The target is a bacterial ferrous iron transporter FeoA-like domain-containing protein.

Target sequence: MNRAAIAAISLDQLPNHQWATVLEVSRPEEAEVRDLVLRLTEIGFVPGEMVRIVATGVPNREPLAVRLGHTTFALRRHEAALVRVLPGATHHG

Starting antibody Fv, with heavy (HC) and light (LC) chains each numbered sequentially: VH: EVQLVESGGGLVQPGGSLRLSCAASGFTFSSYDMNWVRQAPGKGLEWVSYISSSGSYTYYADSVKGRFTISRDNAKNSLYLQMNSLRAEDTAVYYCAREPPNDEDPVVLEHWGQGTLVTVSS VL: DIQLTQSPSSLSASVGDRVTITCQASQDLFNLLNWYQQKPGKAPKLLIYDASNLQTGVPSRFSGSGSGTDFTFTISSLQPEDIATYYCQQSFDKKSMTFGGGTKVEIK

Predicted structure:
Amino acid sequence: MNRAAIAAISLDQLPNHQWATVLEVSRPEEAEVRDLVLRLTEIGFVPGEMVRIVATGVPNREPLAVRLGHTTFALRRHEAALVRVLPGATHHG
Amino acid sequence: EVQLVESGGGLVQPGGSLRLSCAASGFTFSSYDMNWVRQAPGKGLEWVSYISSSGSYTYYADSVKGRFTISRDNAKNSLYLQMNSLRAEDTAVYYCAREPPNDEDPVVLEHWGQGTLVTVSS
Amino acid sequence: DIQLTQSPSSLSASVGDRVTITCQASQDLFNLLNWYQQKPGKAPKLLIYDASNLQTGVPSRFSGSGSGTDFTFTISSLQPEDIATYYCQQSFDKKSMTFGGGTKVEIK
Repeated sequence: MNRAAIAAISLDQLPNHQWATVLEVSRPEEAEVRDLVLRLTEIGFVPGEMVRIVATGVPNREPLAVRLGHTTFALRRHEAALVRVLPGATHHG
Repeated sequence: EVQLVESGGGLVQPGGSLRLSCAASGFTFSSYDMNWVRQAPGKGLEWVSYISSSGSYTYYADSVKGRFTISRDNAKNSLYLQMNSLRAEDTAVYYCAREPPNDEDPVVLEHWGQGTLVTVSS
Repeated sequence: DIQLTQSPSSLSASVGDRVTITCQASQDLFNLLNWYQQKPGKAPKLLIYDASNLQTGVPSRFSGSGSGTDFTFTISSLQPEDIATYYCQQSFDKKSMTFGGGTKVEIK
């Protein structure tokens, strides 16, 4: 059974405290989102990186405190939605 | 029982060097990220440096970057801090501290050694 | 760097008093803030992690609250053994950890 394609979700849907591996950052056709995609890639959202949500804002679970490797970022849900991840990966440092 | 024991502190002149050691026992040292934290006499805590469990990642406070080097020898259960170009403001008690295992949620310094005193004075 | 400002820098209180210490961060930390106790001549000891979670073995008179930029540490009934300096520490930026300046607690 191939679990990778079935289990992939967007980062904003990842349960808190669950590790995942970055698969890709979506490349939408809209020009106004393209700068955001480039920024996400530049700060380190690249395939193979480990990611976890370590905290969230209330009441709307926004912003998300996202730990990417050893760095923590605050992302809005619509920003996190551009990042596709595979949940359940084992992390080591 | 988890134990962290620092050594290698002492009196050194400005511009000199010291190498601090932290001997670990009672746990699987190679599974833990480690830190050095210092405290000048009568002052607060200042984080100095971090090293990941494998040694692949290191970070330094700006005040020591370029002068201090953190390292570890997992076969010897030992953490090190090489301190070069020492200055009077480096005078402090130096603690080694252990984080929880790499996959644990909280980023905290859960176990500390008793510290070793470094005095930088002419 | 993330600056943490503790208030007050020192205080004196009587045994049995409620003691409150605050920590203000220069940016939103969510709940990623920890509290440590350092008794004179000893290494620091973790008391509270992620703003409000009590570390195993820590007495229930210690508590923490807050999120974002404003955090509070409370001792509900001060005991003689609580004479110490208390530090907040942010865990949001693991690549550049910072501590608050400390709050020295004394008994009147």

All complexes are modeled, so structures and binding outcomes alike are predictions rather than measurements.

## Mutant 1

LC serine 91, whose backbone hydrogen-bonds to target Arg67, is changed to glycine. Predicted affinity is higher than for the starting design, and this mutant becomes the reference, the base for further mutations. The backbone bond persists, and HC Tyr59 gains a hydrogen bond to target His70. Removing the side chain may let the loops settle more favorably.

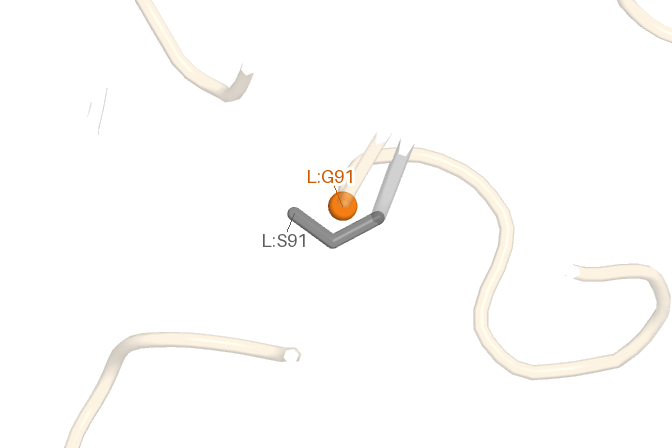
LC serine 91 to glycine, with the old side chain gray and the new orange; target residues, blue elsewhere, are too distant to appear. Dashes in these pictures mark polar contacts in a single prediction; only those that persist from model to model count as bonds in the text.

## Mutant 2

The mutation is LC leucine 32 to alanine, at a position resting against target Ala55. Computed binding goes down sharply. The model finds no reliable placement for the antibody, possibly because alanine is too short to maintain the hydrophobic contact.

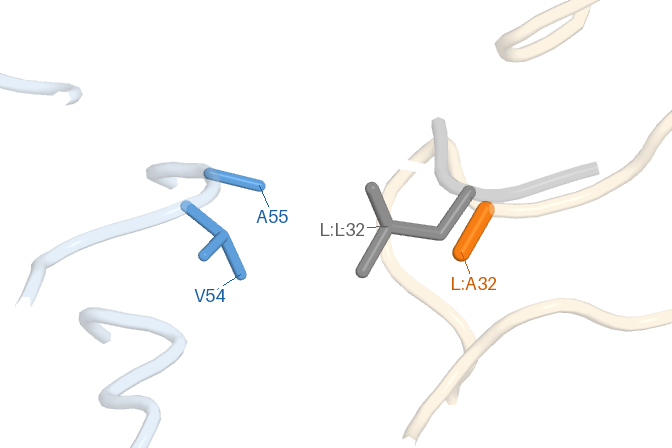
LC leucine 32 to alanine, near target Val54 and Ala55.

## Mutant 3

LC phenylalanine 92 is changed to tryptophan. The phenylalanine lies against target Thr72, and its backbone hydrogen-bonds to target Arg67 and Thr72. The mutant comes out ahead in the prediction and becomes the reference. Tryptophan keeps the Thr72 contacts and extends over target Ala65 and Phe73. Its broader ring probably buries enough surface to outweigh two lost backbone bonds, its own to Arg67 and that of HC Glu104 to target Arg52.

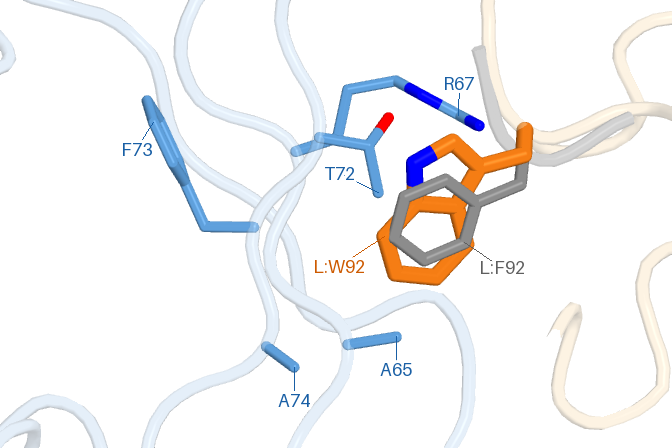
LC phenylalanine 92 to tryptophan, with target Ala65, Arg67, Thr72 and Phe73.

## Mutant 4

This mutant combines HC serine 54 to tyrosine, aspartate 103 to glycine and valine 107 to leucine. Ser54 hydrogen-bonds to the backbone of target Gly93, the Asp103 backbone bonds to target Arg52, and Val107 grazes target Arg67. Predicted affinity increases, and all three mutations enter the reference.

HC Tyr54, Gly55 and Ser56 now form backbone-to-backbone bonds with target Gly93. HC Gly103 keeps the Arg52 bond, and both its backbone and that of HC Asn102 bond to target His91, while HC Leu107 remains peripheral. Glycine's flexibility may help CDR-H3 fit, but the contributions are not separated here.

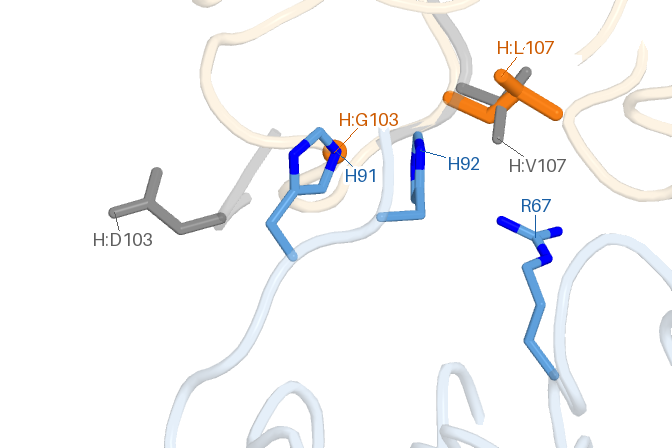
HC aspartate 103 to glycine and valine 107 to leucine near target Arg67, His91 and His92, with the old binder overlaid on the new pose.

## Mutant 5

HC tyrosine 50 to glutamate and tyrosine 57 to glycine accompany LC leucine 32 to threonine. Both tyrosines contact target His70, and the leucine meets target Ala55. The mutant is far inferior by the score. Neither HC position now holds His70, the threonine scarcely reaches Ala55, and some neighboring contacts disappear. Lost aromatic and hydrophobic packing is a plausible shared cause.

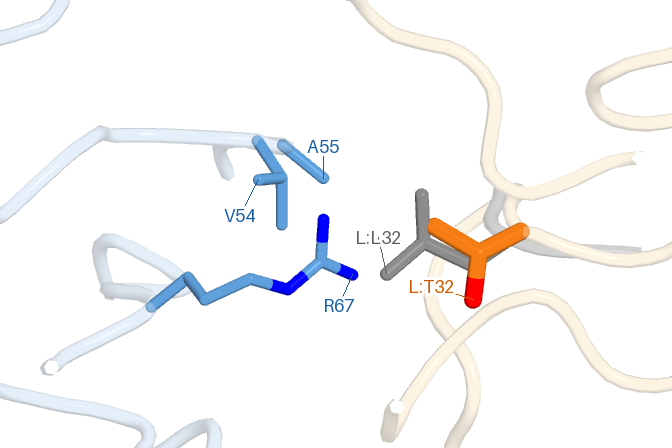
LC leucine 32 to threonine, beside target Val54, Ala55 and Arg67.

## Mutant 6

The mutations are HC aspartate 33 to tryptophan, HC serine 56 to tyrosine and LC lysine 94 to arginine. The original residues respectively brush target His91, bond to target Gly93 through the backbone and lean on target His70. Predicted affinity decreases steeply. HC Trp33 bonds to the backbone of target His92, but HC positions 56, 59 and 102 lose hydrogen bonds, and LC Arg94 hardly meets His70. The added bulk may displace the surrounding loops.

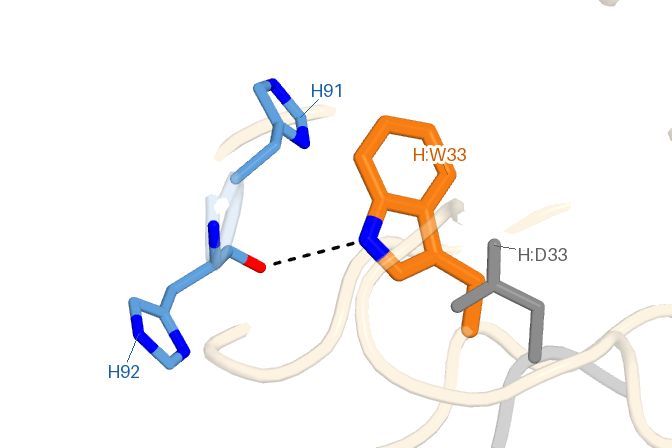
HC aspartate 33 to tryptophan, with target His91 and His92.

## Mutant 7

HC tyrosine 59 to tryptophan and glycine 103 to serine are combined with LC glycine 91 to glutamate. The tyrosine hydrogen-bonds to target His70, the HC glycine to target Arg52 and His91, and the LC glycine to target Arg67. This combination comes out far behind in the prediction. Tryptophan still contacts His70 but loses the hydrogen bond, serine loses the His91 bond, and glutamate forms no salt bridge with Arg67. The missing bonds may contribute, although no single mutation can be blamed.

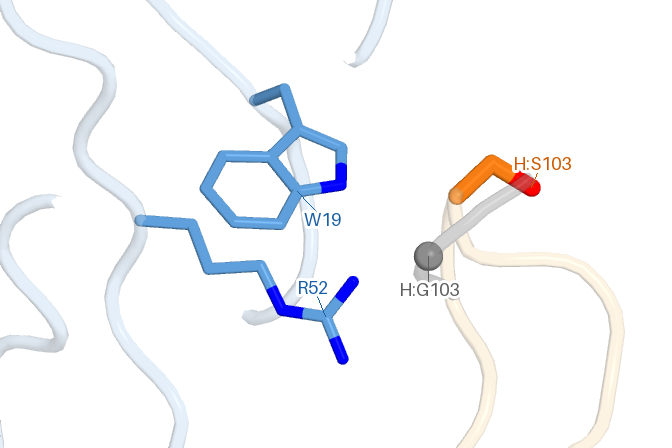
HC glycine 103 to serine near target Trp19 and Arg52, with the old binder overlaid on the new pose.

## Mutant 8

LC lysine 94, which lies against target His70, is changed to arginine on its own. Computed binding is essentially unchanged, and the reference stays. Arginine preserves the contact, as might be expected of another long, positive side chain. This points to the HC mutations, or their combination with arginine, as the problem in mutant 6.

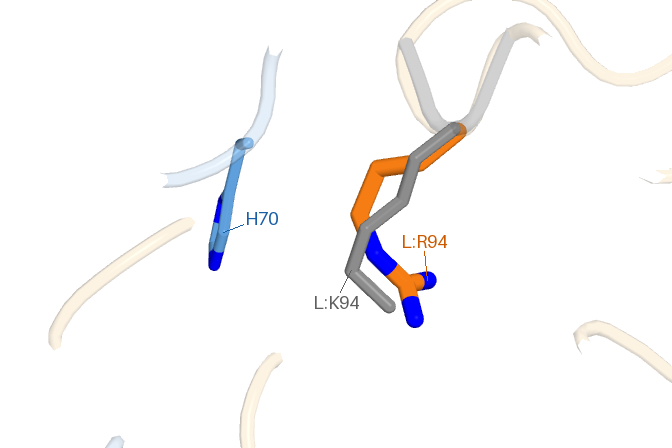
LC lysine 94 to arginine, beside target His70.

## Mutant 9

HC tyrosine 54, which touches target Gly93 and shares a backbone bond with it, reverts to serine. The mutant draws level in the prediction and is not adopted. Serine keeps that bond and adds one from its hydroxyl, while HC Gly55 and Ser56 lose theirs. The gain in mutant 4 therefore probably owes more to its CDR-H3 mutations.

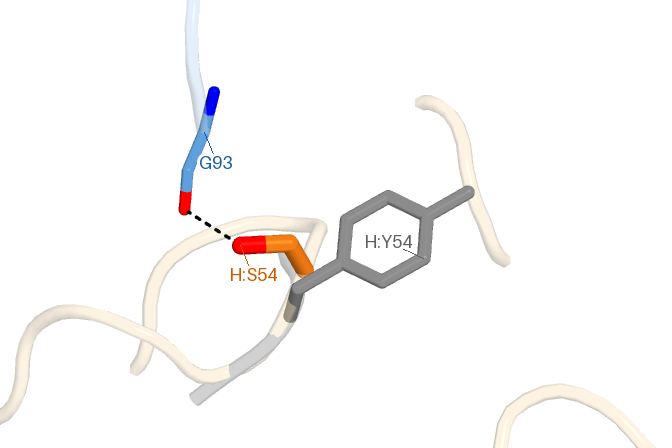
HC tyrosine 54 to serine, beside target Gly93.

## Mutant 10

HC aspartate 105 is changed to tryptophan. The aspartate forms salt bridges with target Arg52 and Arg67 and a hydrogen bond with target His17. Predicted affinity is much lower. No dependable complex emerges, likely because a bulky neutral ring cannot replace a compact negative charge between two arginines.

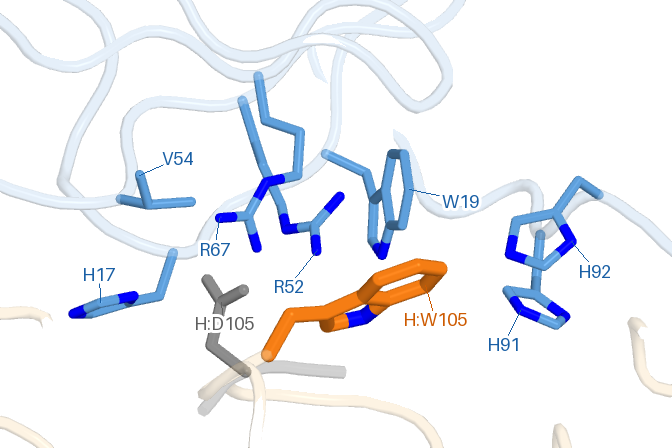
HC aspartate 105 to tryptophan, overlaid on the reference pose among target His17, Arg52 and Arg67.

## Mutant 11

HC tyrosine 54 to isoleucine joins LC phenylalanine 30 to tyrosine and LC lysine 95 to leucine. Tyr54 contacts target Gly93, and Phe30 covers a largely nonpolar target patch including Ala55, Pro63, Leu64, Ala65 and Ala74. Lys95 touches target His70 and hydrogen-bonds to target Thr71. Computed binding goes down markedly. The pose is too uncertain to assign contacts, but burying a hydroxyl in that patch or removing the lysine's bond could each be costly.

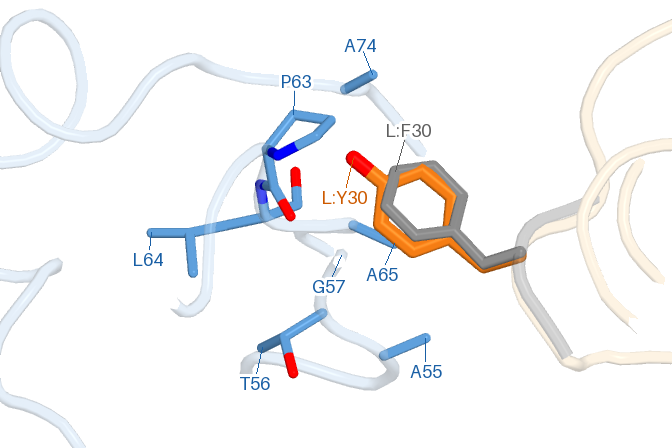
LC phenylalanine 30 to tyrosine, overlaid on the reference pose near target Ala55, Pro63, Leu64, Ala65 and Ala74.

## Mutant 12

The mutations are HC aspartate 33 to tyrosine, HC leucine 107 to alanine and LC leucine 32 to tyrosine. The HC residues skim target His91 and Arg67, respectively, while the LC leucine contacts target Ala55. By the score, the mutant is greatly inferior. It has no trustworthy pose, so crowding by the new rings is only a possible explanation.

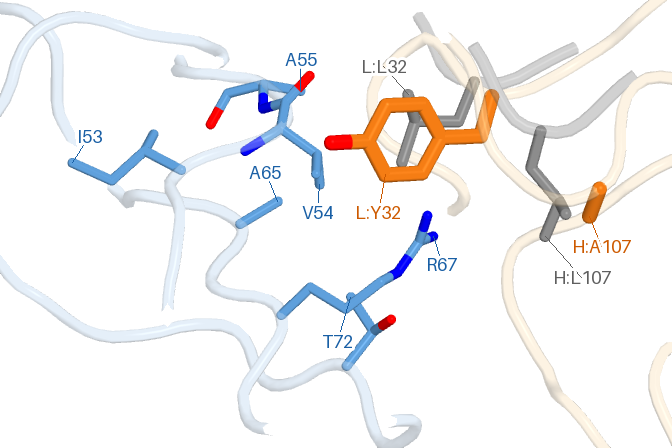
LC leucine 32 to tyrosine and HC leucine 107 to alanine, overlaid on the reference pose near target Val54, Ala55 and Arg67.

## Mutant 13

HC tyrosine 57, which flanks target His70, is changed to phenylalanine. Predicted affinity holds about steady, and the reference keeps tyrosine. Phenylalanine makes the same contact, suggesting that the hydroxyl is dispensable.

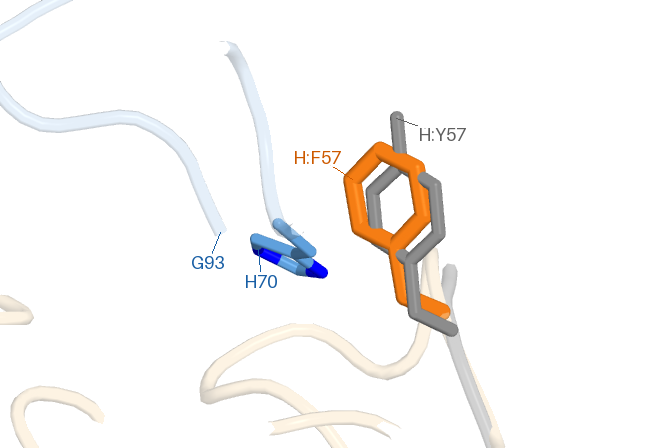
HC tyrosine 57 to phenylalanine, with target His70 and Gly93.

## Mutant 14

HC tyrosine 54, in contact with target Gly93, is changed to asparagine. Computed binding is about the same, leaving the reference in place. Asparagine retains the packing and backbone bond, while HC Gly55 and Ser56 again lose their bonds, which appear to matter little.

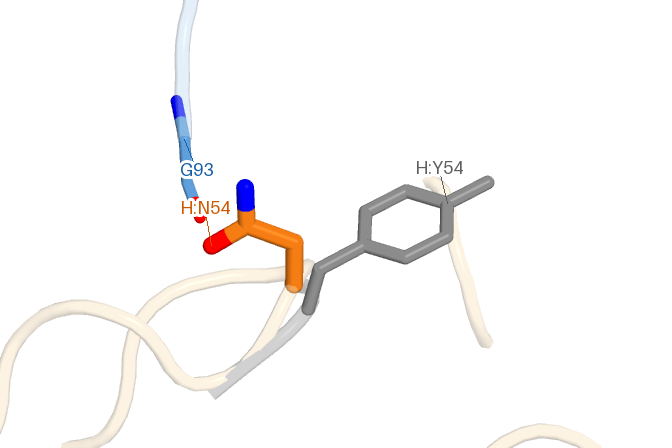
HC tyrosine 54 to asparagine, beside target Gly93.

## Mutant 15

LC lysine 94, adjoining target His70, is changed to tyrosine. The mutant comes out far behind in the prediction. Its placement is unresolved, but a rigid neutral ring may be a poor substitute for a flexible charged chain.

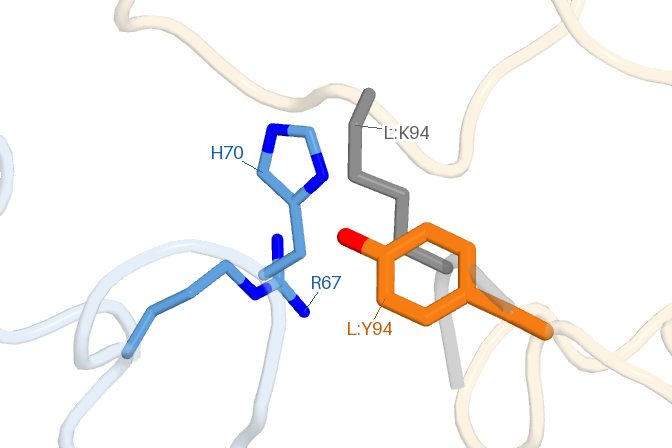
LC lysine 94 to tyrosine, overlaid on the reference pose near target Arg67 and His70.

## Mutant 16

LC lysine 94 to asparagine alters the same contact with target His70. Predicted affinity decreases greatly, and the antibody cannot be positioned reliably. Since arginine is tolerated but tyrosine and asparagine are not, this position probably needs flexible reach, positive charge or both.

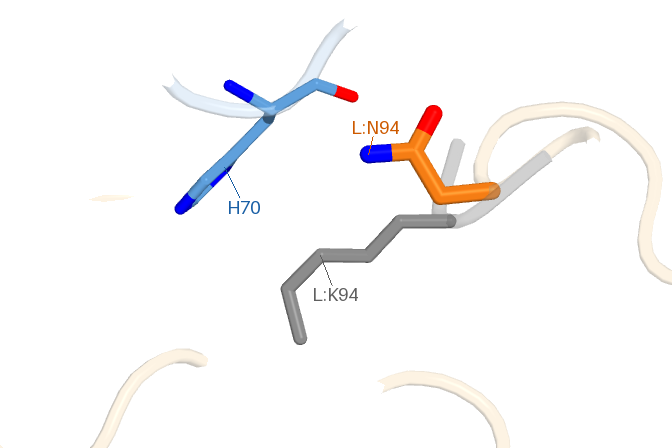
LC lysine 94 to asparagine, overlaid on the reference pose beside target His70.

## Final design and target preferences

Mutant 4 is the best design overall, with a confidently modeled interface and far higher predicted affinity than the start. It carries LC serine 91 to glycine and phenylalanine 92 to tryptophan, plus HC serine 54 to tyrosine, aspartate 103 to glycine and valine 107 to leucine.

Final sequence: VH: EVQLVESGGGLVQPGGSLRLSCAASGFTFSSYDMNWVRQAPGKGLEWVSYISSYGSYTYYADSVKGRFTISRDNAKNSLYLQMNSLRAEDTAVYYCAREPPNGEDPLVLEHWGQGTLVTVSS VL: DIQLTQSPSSLSASVGDRVTITCQASQDLFNLLNWYQQKPGKAPKLLIYDASNLQTGVPSRFSGSGSGTDFTFTISSLQPEDIATYYCQQGWDKKSMTFGGGTKVEIK

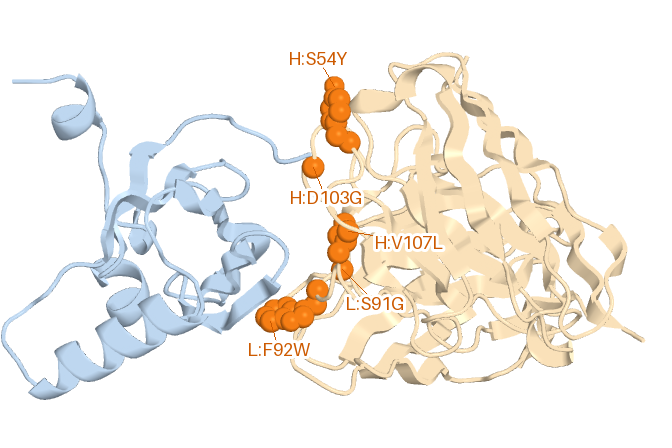
The final complex, with the target pale blue, the binder pale orange and side chains that differ from the start as orange spheres.

The predictions favor hydrophobic cover over the target's strands, with LC Trp92 on Ala65, Thr72 and Phe73, and LC Leu32 on Ala55. They also favor a compact acid at HC 105 between target Arg52 and Arg67, glycine at LC 91, and lysine or arginine at LC 94 beside target His70.

Support is less direct for LC Phe30 on the nonpolar patch, glycine at HC 103, and LC Lys95 and the HC aromatics at 50, 57 and 59 around target His70, because it comes mainly from combined mutations. HC 54 accepts tyrosine, serine or asparagine about equally.

The predictions argue against shortening LC Leu32 to alanine, replacing HC Asp105 with a bulky ring, or placing tyrosine or asparagine at LC 94. Added bulk is also suspect at HC 33, where both mutants carrying an aromatic fare poorly, though neither isolates it.